Client: The target is a DUF2442 domain-containing protein from Eubacteriales: MPKITGLKPVEEYRIEIGFNNGNTIILDLKDKVQTTRFRELMDTNFFQQIKTDGNRIYWGEMTEISVTEIFELAQREIEDYF

The starting antibody Fv, numbered sequentially along each chain, is: VH: EVQLVESGGGLVQPGKSLKLSCEASGFKDPNSSLHWVRQAPGRGLESVAYISGNSSARKYADAVKGRFTVSRDNAKNLLFLQMNILKSEDTAMYYCARLGSRNDYWGQGTMVTVSS VL: DIQMTQSPSSLPASLGDRVTINCQASQDIGNELNWYQQKPGKAPKLLIYYAGYLADGVPSRFSGSGSGRDSSFTISSLESEDIGSYYCQQGYNVVVTFGPGTKLEIK

Co-folded model of the target and the binder:
């Protein structure tokens, strides 16, 4: 799996994610922030405190998304749009 | 070490009230959301209540709306469940839990028995 | 509240069997479906999250799949430590709901 090298939270629960292979994914969590897993991200200050260790993005101790999940969530977002 | 410890269970008569507590310790992120989940003896799991980290959102299962109130005191790392107008169907083991992660945390539960 | 159903309610099986438990939601919940194992006298343990991802430390013989309203959970080869009750759980919103449970027994 590619490694995360760049991370930029943007408004409306979007995250710009750069990878070591030069690719960029924009992940939009707007439809996920009502779920049990992502509810705390509705606090926009908490959302802005996103971090990465290269293999995942995370907020605090409990909320994280692996590189594999990032690609799957991004794929579903594309499918839902079309 | 991450721990959730429930207390305040006991035997109470129908129509009476009881207040449960849950102490959260060992979390580096003290203001995370928490859940109450119950299990009647020999029965399945049933959600009771949710409270967000800053208490701005509180949600309840239909079976307890209007009777139960969830609250928290983040300075003391405490979660509470005020249970009013208790009924026999409220008899259960009550767990506090930190759900919605790839690693959940659950307490060991406190038993509430509603019987005359 | 979102209603969850689960089948079978009881599942006698032999060691080494492949076992499958099914779960249905009263509405489309996407992939917001988790699976829990519960041993008698213990708190539930998360096994599968987001329909098919293994929780930390969960053996690879456990798997999940499904989306929308229908999900399934499989143990590829039953081991003696797998005895217990299994619950599906929707996390589509913060008022989570569980299926009624499946009691897995060694016959």
């Amino acid at each position: 799996m590619p490694k995360i090298t760049g991370l930029k939270p943007v408004e409306e629960y979007r995250i710009e994610i750069g990878f070591n292979n030069g690719n960029t994914i924009i992940l939009d969590l707007k439809d996920k922030v009502q779920t049990t897993r992502f509810r705390e991200l509705m606090d926009t200050n908490f959302f802005q405190q996103i971090k990465t260790d290269g293999n995942r993005i995370y907020w605090g101790e409990m909320t994280e998304i692996s590189v594999t999940e990032i690609f799957e969530l991004a794929q579903r977002e594309i499918e839902d749009y079309f | 070490e991450v721990q959730l410890v429930e207390s305040g269970g006991g035997l109470v008569q129908p129509g009476k009230s009881l207040k449960l507590s849950c102490e959260a310790s060992g979390f580096k992120d003290p203001n995370s959301s928490l859940h109450w989940v119950r299990q009647a003896p020999g029965r399945g799991l049933e959600s009771v209540a949710y409270i967000s980290g800053n208490s701005s959102a509180r949600k309840y299962a239909d079976a307890v709306k209007g009777r139960f109130t969830v609250s928290r005191d983040n300075a003391k790392n405490l979660l509470f469940l005020q249970m009013n107008i208790l009924k026999s169907e409220d008899t259960a083991m009550y767990y506090c839990a930190r759900l919605g992660s790839r690693n959940d945390y659950w307490g060991q539960g406190t038993m509430v028995t509603v019987s005359s | 509240d979102i209603q969850m159903t689960q089948s079978p309610s009881s599942l006698p099986a032999s060691l080494g069997d492949r076992v499958t438990i099914n779960c249905q939601a009263s509405q489309d919940i996407g992939n917001e479906l988790n699976w829990y194992q519960q041993k008698p006298g213990k708190a539930p343990k998360l096994l599968i999250y987001y329909a098919g991802y293994l929780a930390d430390g969960v053996p690879s013989r456990f798997s999940g799949s499904g989306s929308g309203r229908d999900s399934s959970f499989t143990i590829s080869s039953l081991e003696s430590e797998d005895i217990g009750s299994y619950y599906c759980q929707q996390g589509y919103n913060v008022v989570v709901t569980f299926g009624p449970g499946t009691k897995l027994e060694i016959k």

Consultant: All structures and effects on binding here are computed predictions, not measurements.

Client: The first mutant pairs VH Asn31→Pro with VH Ser33→Pro in CDR-H1. Asn31 grazes target Glu40, and Ser33 rests against it. What happens?

Consultant: The modelled interface deteriorates. Pro33 still meets target Glu40, but Pro31 makes no lasting contact, and VH Tyr50 and Gly53 lose their hydrogen bonds to that glutamate. Proline restricts the backbone, so the pair may distort the loop.

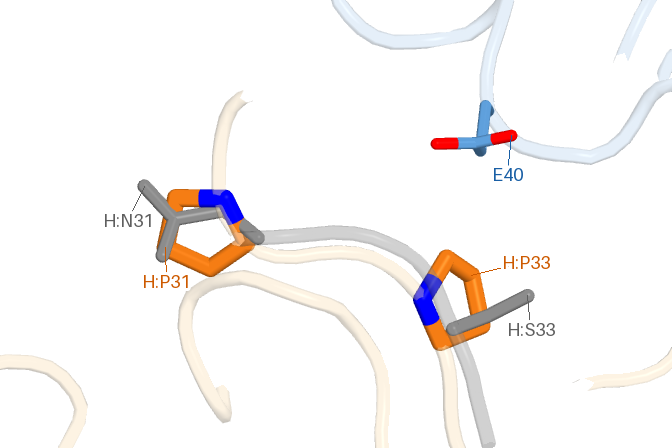
VH Asn31→Pro and Ser33→Pro beside target Glu40, with old side chains gray, new ones orange and target residues blue. The close-ups each come from a single predicted structure, whose polar contacts are dashed; only those that persist from model to model count as bonds in the text.

Client: What about VH Arg102→Ser with VL Asn31→Arg? Arg102 forms a salt bridge with target Glu64, while Asn31 brushes target Arg76.

Consultant: Predicted binding is essentially unchanged. Ser102 hydrogen-bonds to target Glu64, Arg31 finds no steady partner, and VH Tyr50 loses its bond to target Glu40. A small polar residue may be enough at VH 102.

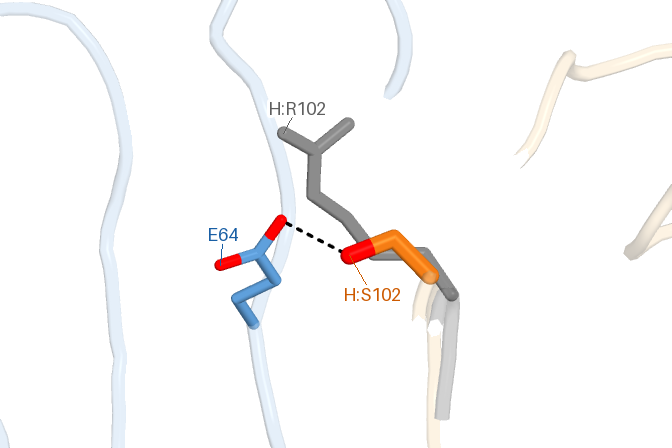
VH Arg102→Ser near target Glu64.

Client: Next are VH Ala57→Trp and VL Glu32→Asn. Ala57 just reaches target Arg39; Glu32 pairs with target Lys32 and lies against Thr35.

Consultant: This mutant is predicted to bind worse. Trp57 leans on target Arg39 and Asn32 stays against Thr35, but the salt bridge disappears and hydrogen bonds around target Glu40 rearrange. Either the lost charge or the added bulk could be responsible.

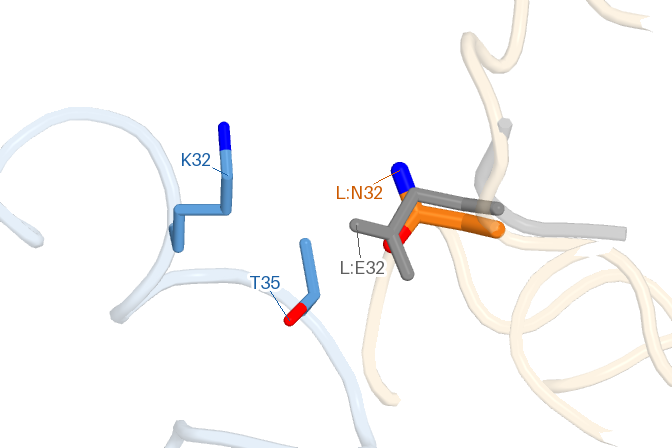
VL Glu32→Asn with target Lys32 and Thr35.

Client: And VH Tyr50→Leu with VH Arg102→Trp? Tyr50 hydrogen-bonds to target Glu40, and Arg102 bridges to target Glu64.

Consultant: Predicted affinity is far lower, and no reliable binding arrangement emerges. Leucine cannot hydrogen-bond through its side chain, and tryptophan puts a large uncharged ring beside an acid, but their effects cannot be separated.

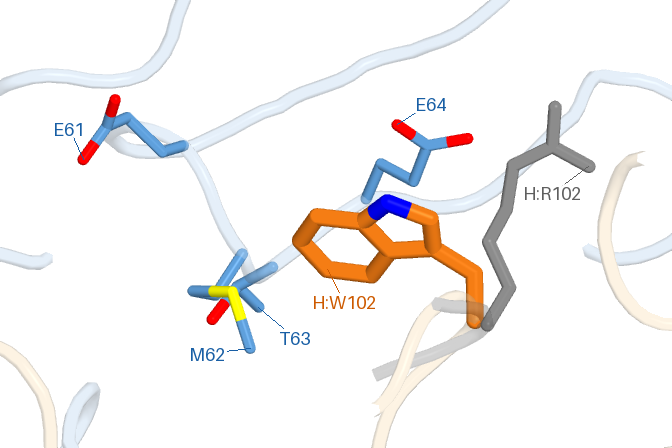
VH Arg102→Trp, laid onto the parent's pose, with target Glu61, Met62, Thr63 and Glu64.

Client: How about VH Phe27→Tyr and VH Gly100→Arg? Phe27 skims target Glu61, and Gly100 skims target Arg37 and Met62.

Consultant: The modelled interface deteriorates sharply, leaving the pose uncertain. My guess is that arginine crowds a space suited to glycine and brings positive charge near target Arg37, although the tyrosine may contribute.

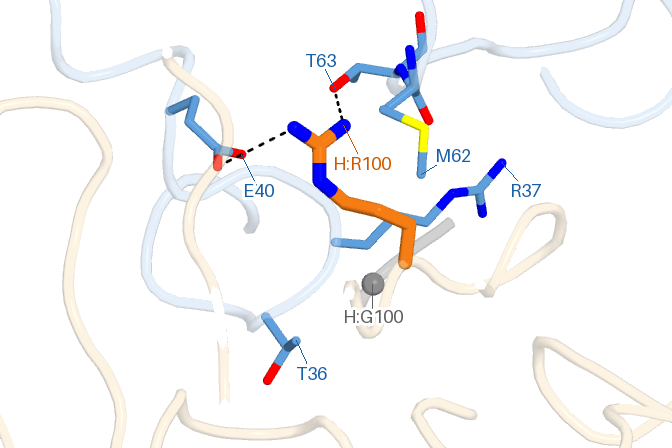
VH Gly100→Arg among target Thr36, Arg37, Glu40, Met62 and Thr63.

Client: Consider VH Arg98→Asn with VL Tyr53→Glu. Arg98 lightly touches target Glu61 and Met62; Tyr53 lies against target Glu69 and hydrogen-bonds to Glu72.

Consultant: Predicted binding is greatly reduced, with no dependable pose. Both edits make the binder more negative opposite target glutamates, so repulsion is plausible, as is the loss of the tyrosine's packing.

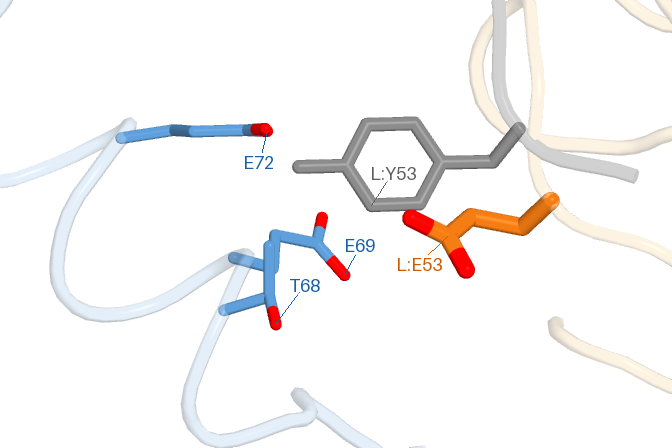
VL Tyr53→Glu near target Thr68, Glu69 and Glu72.

Client: What of VH Ala57→Ile and VH Arg98→Ile? The old residues sit at the edge of target Arg39 and of target Glu61 and Met62, respectively.

Consultant: Predicted affinity is lower. Ile57 packs against target Arg39, while Ile98 only grazes Met62. VH Asp29 stops packing against target Glu61, and VH Tyr50 loses its hydrogen bond. Arg98's charge may matter more than its light contacts suggest.

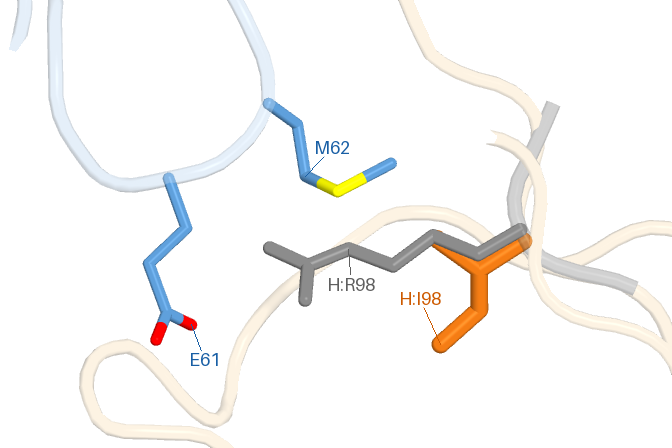
VH Arg98→Ile beside target Glu61 and Met62.

Client: Then VH Arg102→Phe with VL Gly91→Lys? Arg102 pairs with target Glu64, and Gly91 makes a backbone-to-backbone hydrogen bond with target Thr36.

Consultant: The mutant is predicted to bind much worse, and its placement is unreliable. Phenylalanine offers the glutamate no hydrogen bond, and lysine may not fit where the backbones approach so closely.

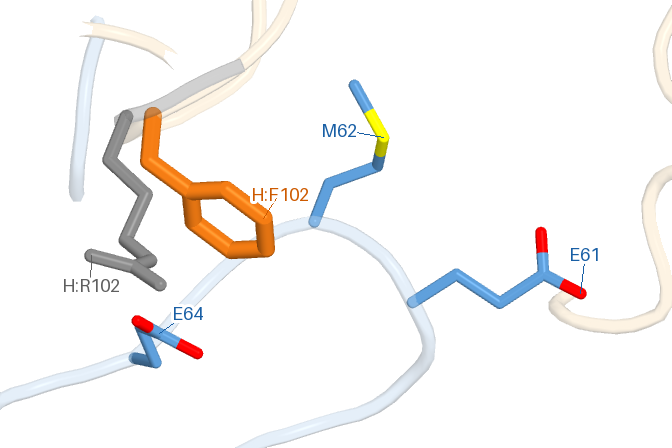
VH Arg102→Phe with target Glu61, Met62 and Glu64.

Client: Suppose VH Arg98→Phe accompanies VL Gly91→Thr. Arg98 brushes target Glu61 and Met62, and Gly91 holds target Thr36's backbone.

Consultant: Predicted binding is reduced. Phe98 settles against target Met62, and Thr91 keeps the backbone bond while adding packing, though VH Tyr50's hydrogen bond goes. The extra packing brings no net gain, perhaps because Arg98's charge is again missing.

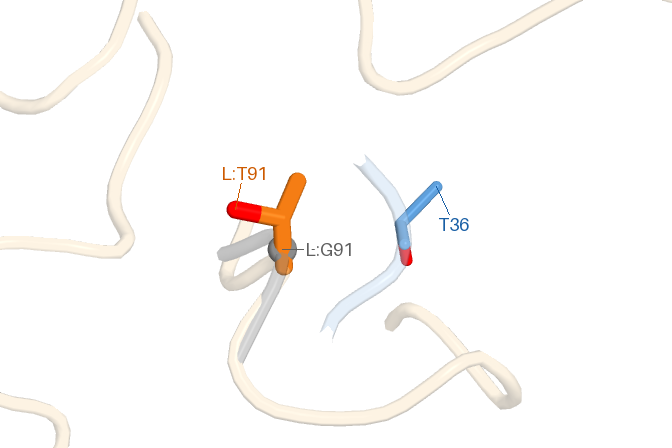
VL Gly91→Thr at target Thr36.

Client: What about VH Ser33→Ala and VH Asn103→Arg? Ser33 rests on target Glu40, and Asn103 skims target Met62.

Consultant: The modelled interface improves, and this becomes the parent sequence. Ala33 and Arg103 make much the same contacts as their predecessors, so those don't explain the gain. Positive charge near the target's acidic stretch around Glu61 and Glu64 might help, but neither edit is isolated.

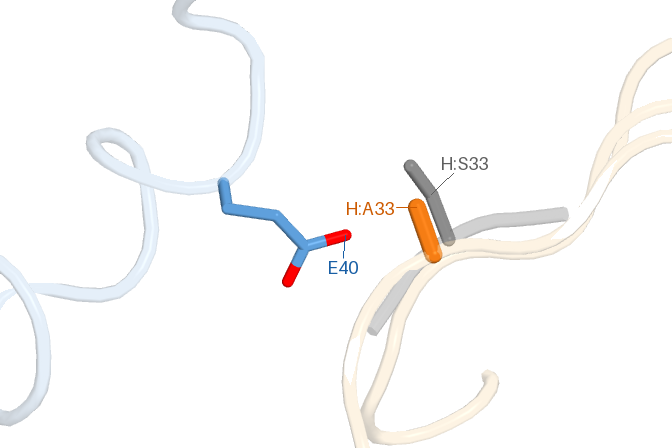
VH Ser33→Ala against target Glu40.

Client: Now VH Ser32→Ala with VH Asp104→Pro, both replacing residues that lightly touch target Met62?

Consultant: Predicted affinity falls below the parent's. Ala32 keeps its light touch and Pro104 loses contact. VH Arg98 gains a salt bridge with target Glu61, but VH Leu99 leaves target Thr36 and VH Ser101 loses a hydrogen bond to target Arg37. Proline may be reshaping CDR-H3.

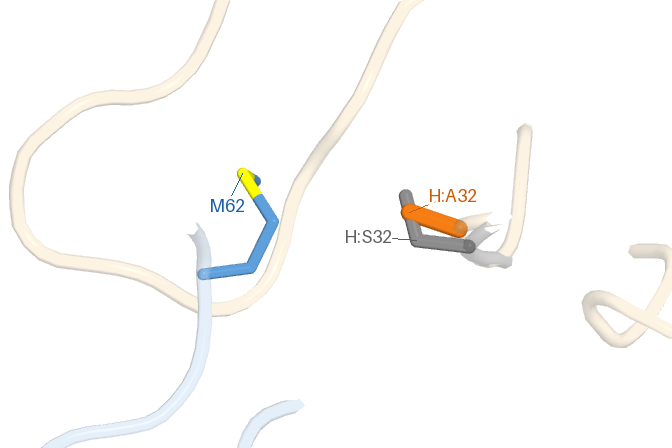
VH Ser32→Ala near target Met62.

Client: And VH Ser32→Tyr with VL Asn93→Gln? Ser32 grazes target Met62, while Asn93 has a backbone hydrogen bond with target Thr36.

Consultant: Predicted binding is about the same, so the parent stays. Tyr32 brushes target Glu40 as CDR-H1 contacts shuffle. Gln93 preserves the backbone bond, which probably depends little on the side chain.

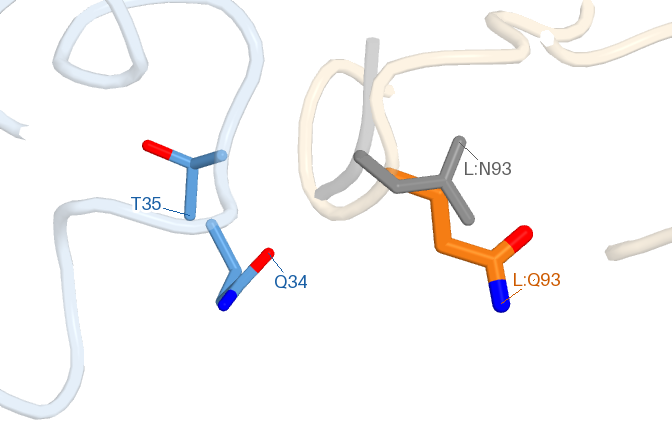
VL Asn93→Gln near target Gln34 and Thr35.

Client: How do VH Leu99→Ile and VL Tyr53→Asn fare? Leu99 sits against target Thr36; Tyr53 covers target Glu69 and Glu72, hydrogen-bonding to the latter.

Consultant: They are predicted to bind worse. Ile99 retains its contact, but Asn53 no longer engages the target, and VH Ser101 loses hydrogen bonds to target Arg37 and Glu64. Asparagine is probably too short to replace the ring, while isoleucine's branching may disturb CDR-H3.

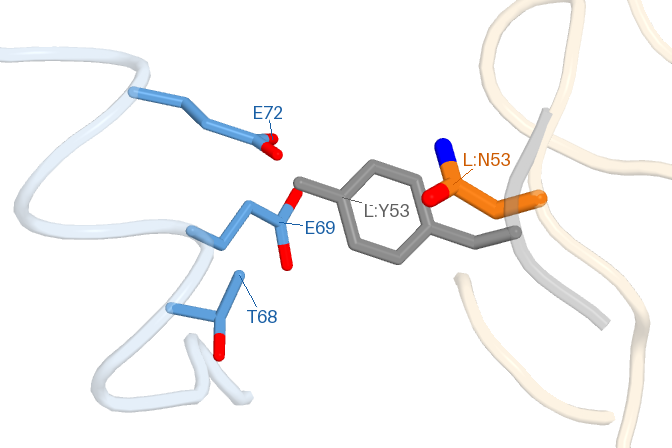
VL Tyr53→Asn with target Thr68, Glu69 and Glu72.

Client: Take VL Gly30→Asp and VL Asn31→Arg in CDR-L1. Gly30 has no steady contact, and Asn31 just reaches target Arg76.

Consultant: Predicted binding is improved, and both edits enter the parent sequence. Asp30 forms salt bridges with target Lys32 and Arg76, while Arg31 lies against Arg76 despite their like charges. The aspartate plausibly helps by complementing this basic patch, and may also make the arginine easier to accommodate.

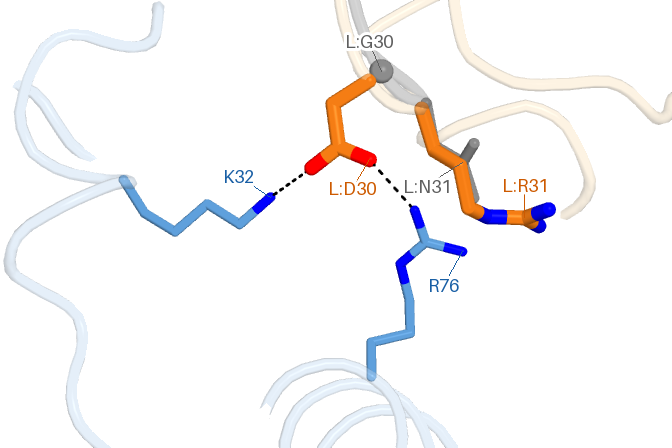
VL Gly30→Asp and Asn31→Arg with target Lys32 and Arg76.

Client: What about VH Leu34→Met with VH Arg102→Ser? Leu34 makes no regular target contact, and Arg102 still bridges to target Glu64.

Consultant: Predicted affinity is higher, so both are carried forward. Ser102 hydrogen-bonds to target Glu64, Met34 stays off the target, and VL Asp56 now lies near Glu64, a like charge. These contacts don't account for the gain. The serine came in an unchanged mutant earlier, so the altered background or internal packing by methionine may matter.

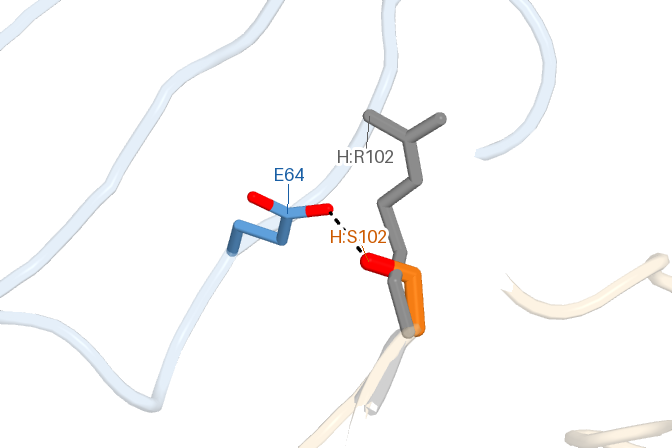
VH Arg102→Ser facing target Glu64.

Client: And VH Ser52→His with VL Tyr53→Ala? Ser52 skims target Glu40; Tyr53 rests on target Glu69 and bonds to Glu72.

Consultant: The modelled interface deteriorates markedly. His52 packs against target Glu40, but Ala53 loses touch with the target. VL Arg31 loses a salt bridge to target Glu72, and contacts around target Arg37 and Glu40 rearrange. Every mutant lacking Tyr53 has fared worse, which points to the tyrosine, though it never changes alone.

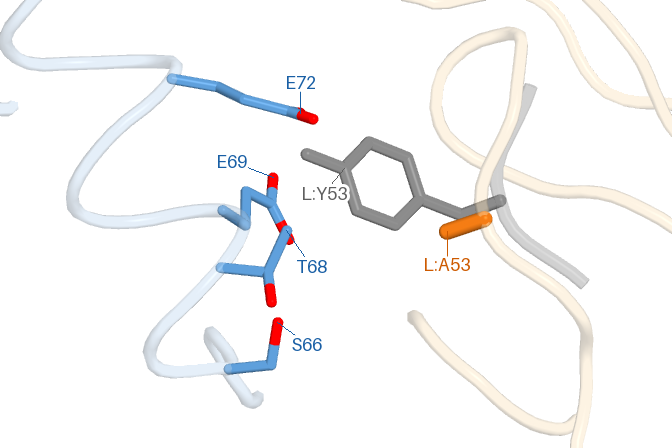
VL Tyr53→Ala near target Ser66, Thr68, Glu69 and Glu72.

Client: How about VH Ala57→Glu and VL Asn93→Glu? Ala57 grazes target Arg39, and Asn93 has its backbone bond with target Thr36.

Consultant: Predicted affinity stays about level, and the parent is retained. Glu57 bridges to target Arg39 and Glu93 keeps the backbone bond. VH Lys59 now sits near that same arginine and VH Tyr50's hydrogen bond disappears, possibly offsetting the new attraction.

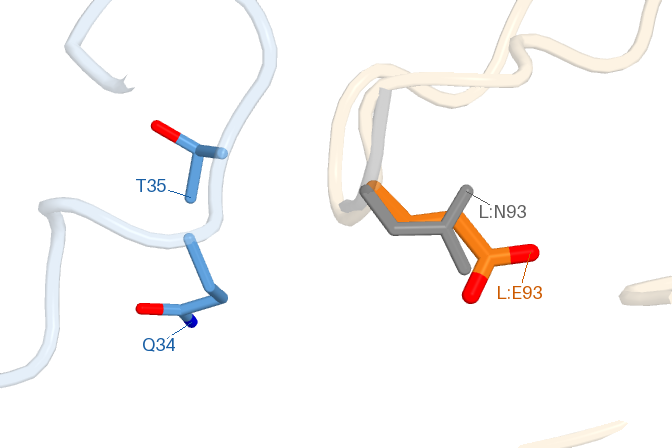
VL Asn93→Glu beside target Gln34 and Thr35.

Client: What of VH Ser32→Gly with VL Gly52→Ser? Ser32 brushes target Glu40 and Met62, while Gly52 has no lasting contact.

Consultant: Predicted binding is effectively unchanged, so neither is kept. Gly32 still brushes target Glu40, and Ser52 stays clear. Glu40 trades its bond with VH Tyr50 for a salt bridge with VH Arg98 and a backbone bond with VH Ala33. Both edited positions appear peripheral.

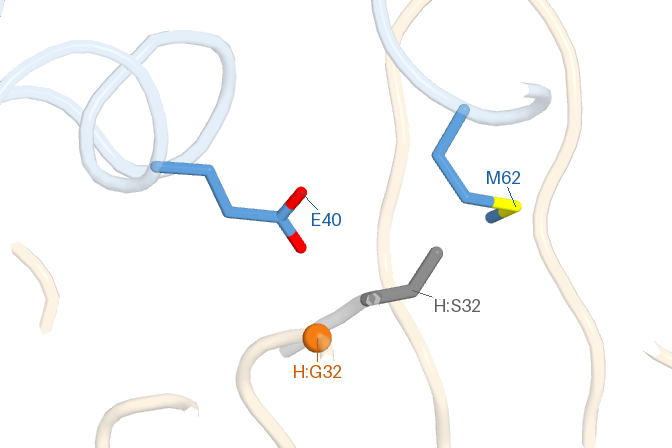
VH Ser32→Gly near target Glu40 and Met62.

Client: Which design is best overall?

Consultant: The one carrying VH Ser33→Ala, Leu34→Met, Arg102→Ser and Asn103→Arg, plus VL Gly30→Asp and Asn31→Arg. It has a confidently modelled interface and is predicted to bind far better than the start: VH: EVQLVESGGGLVQPGKSLKLSCEASGFKDPNSAMHWVRQAPGRGLESVAYISGNSSARKYADAVKGRFTVSRDNAKNLLFLQMNILKSEDTAMYYCARLGSSRDYWGQGTMVTVSS VL: DIQMTQSPSSLPASLGDRVTINCQASQDIDRELNWYQQKPGKAPKLLIYYAGYLADGVPSRFSGSGSGRDSSFTISSLESEDIGSYYCQQGYNVVVTFGPGTKLEIK

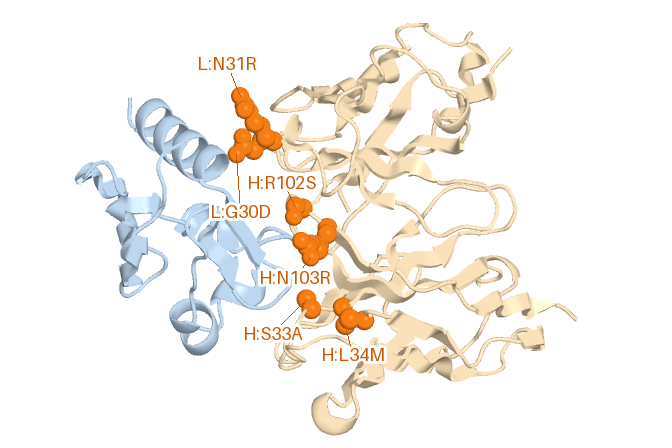
The final complex, with the target pale blue, the binder pale orange and side chains that differ from the start as orange spheres.

Client: So what does this target want from a binder?

Consultant: The predictions favor matching its charges patch by patch. Acids at VL 30 and 32 face target Lys32, with Asp30 also reaching Arg76, while VL Arg31 and Tyr53 engage target Glu72. The target's Thr36 loop is held by backbone bonds from VL Gly91 and Asn93 and by the nonpolar VH Leu99 and VL Val96.

Around target Glu61 to Glu64, they favor the CDR-H1 backbone, VH Arg98 and Tyr105 against Met62, and hydrogen-bonding serines at VH 101 and 102. Target Glu40 meets VH Ala33, Tyr50 and Gly53, although the Tyr50 bond can lapse without a predicted penalty. VH 32 and VL 93 appear tolerant.

The predictions discourage replacing VL Tyr53 or VH Arg98, enlarging VH Gly100 or VL Gly91, aromatics at VH 102, bulky nonpolar residues at VH 57, and prolines at the VH loop positions tried. Because the edits all come in pairs, each single-position preference remains an inference.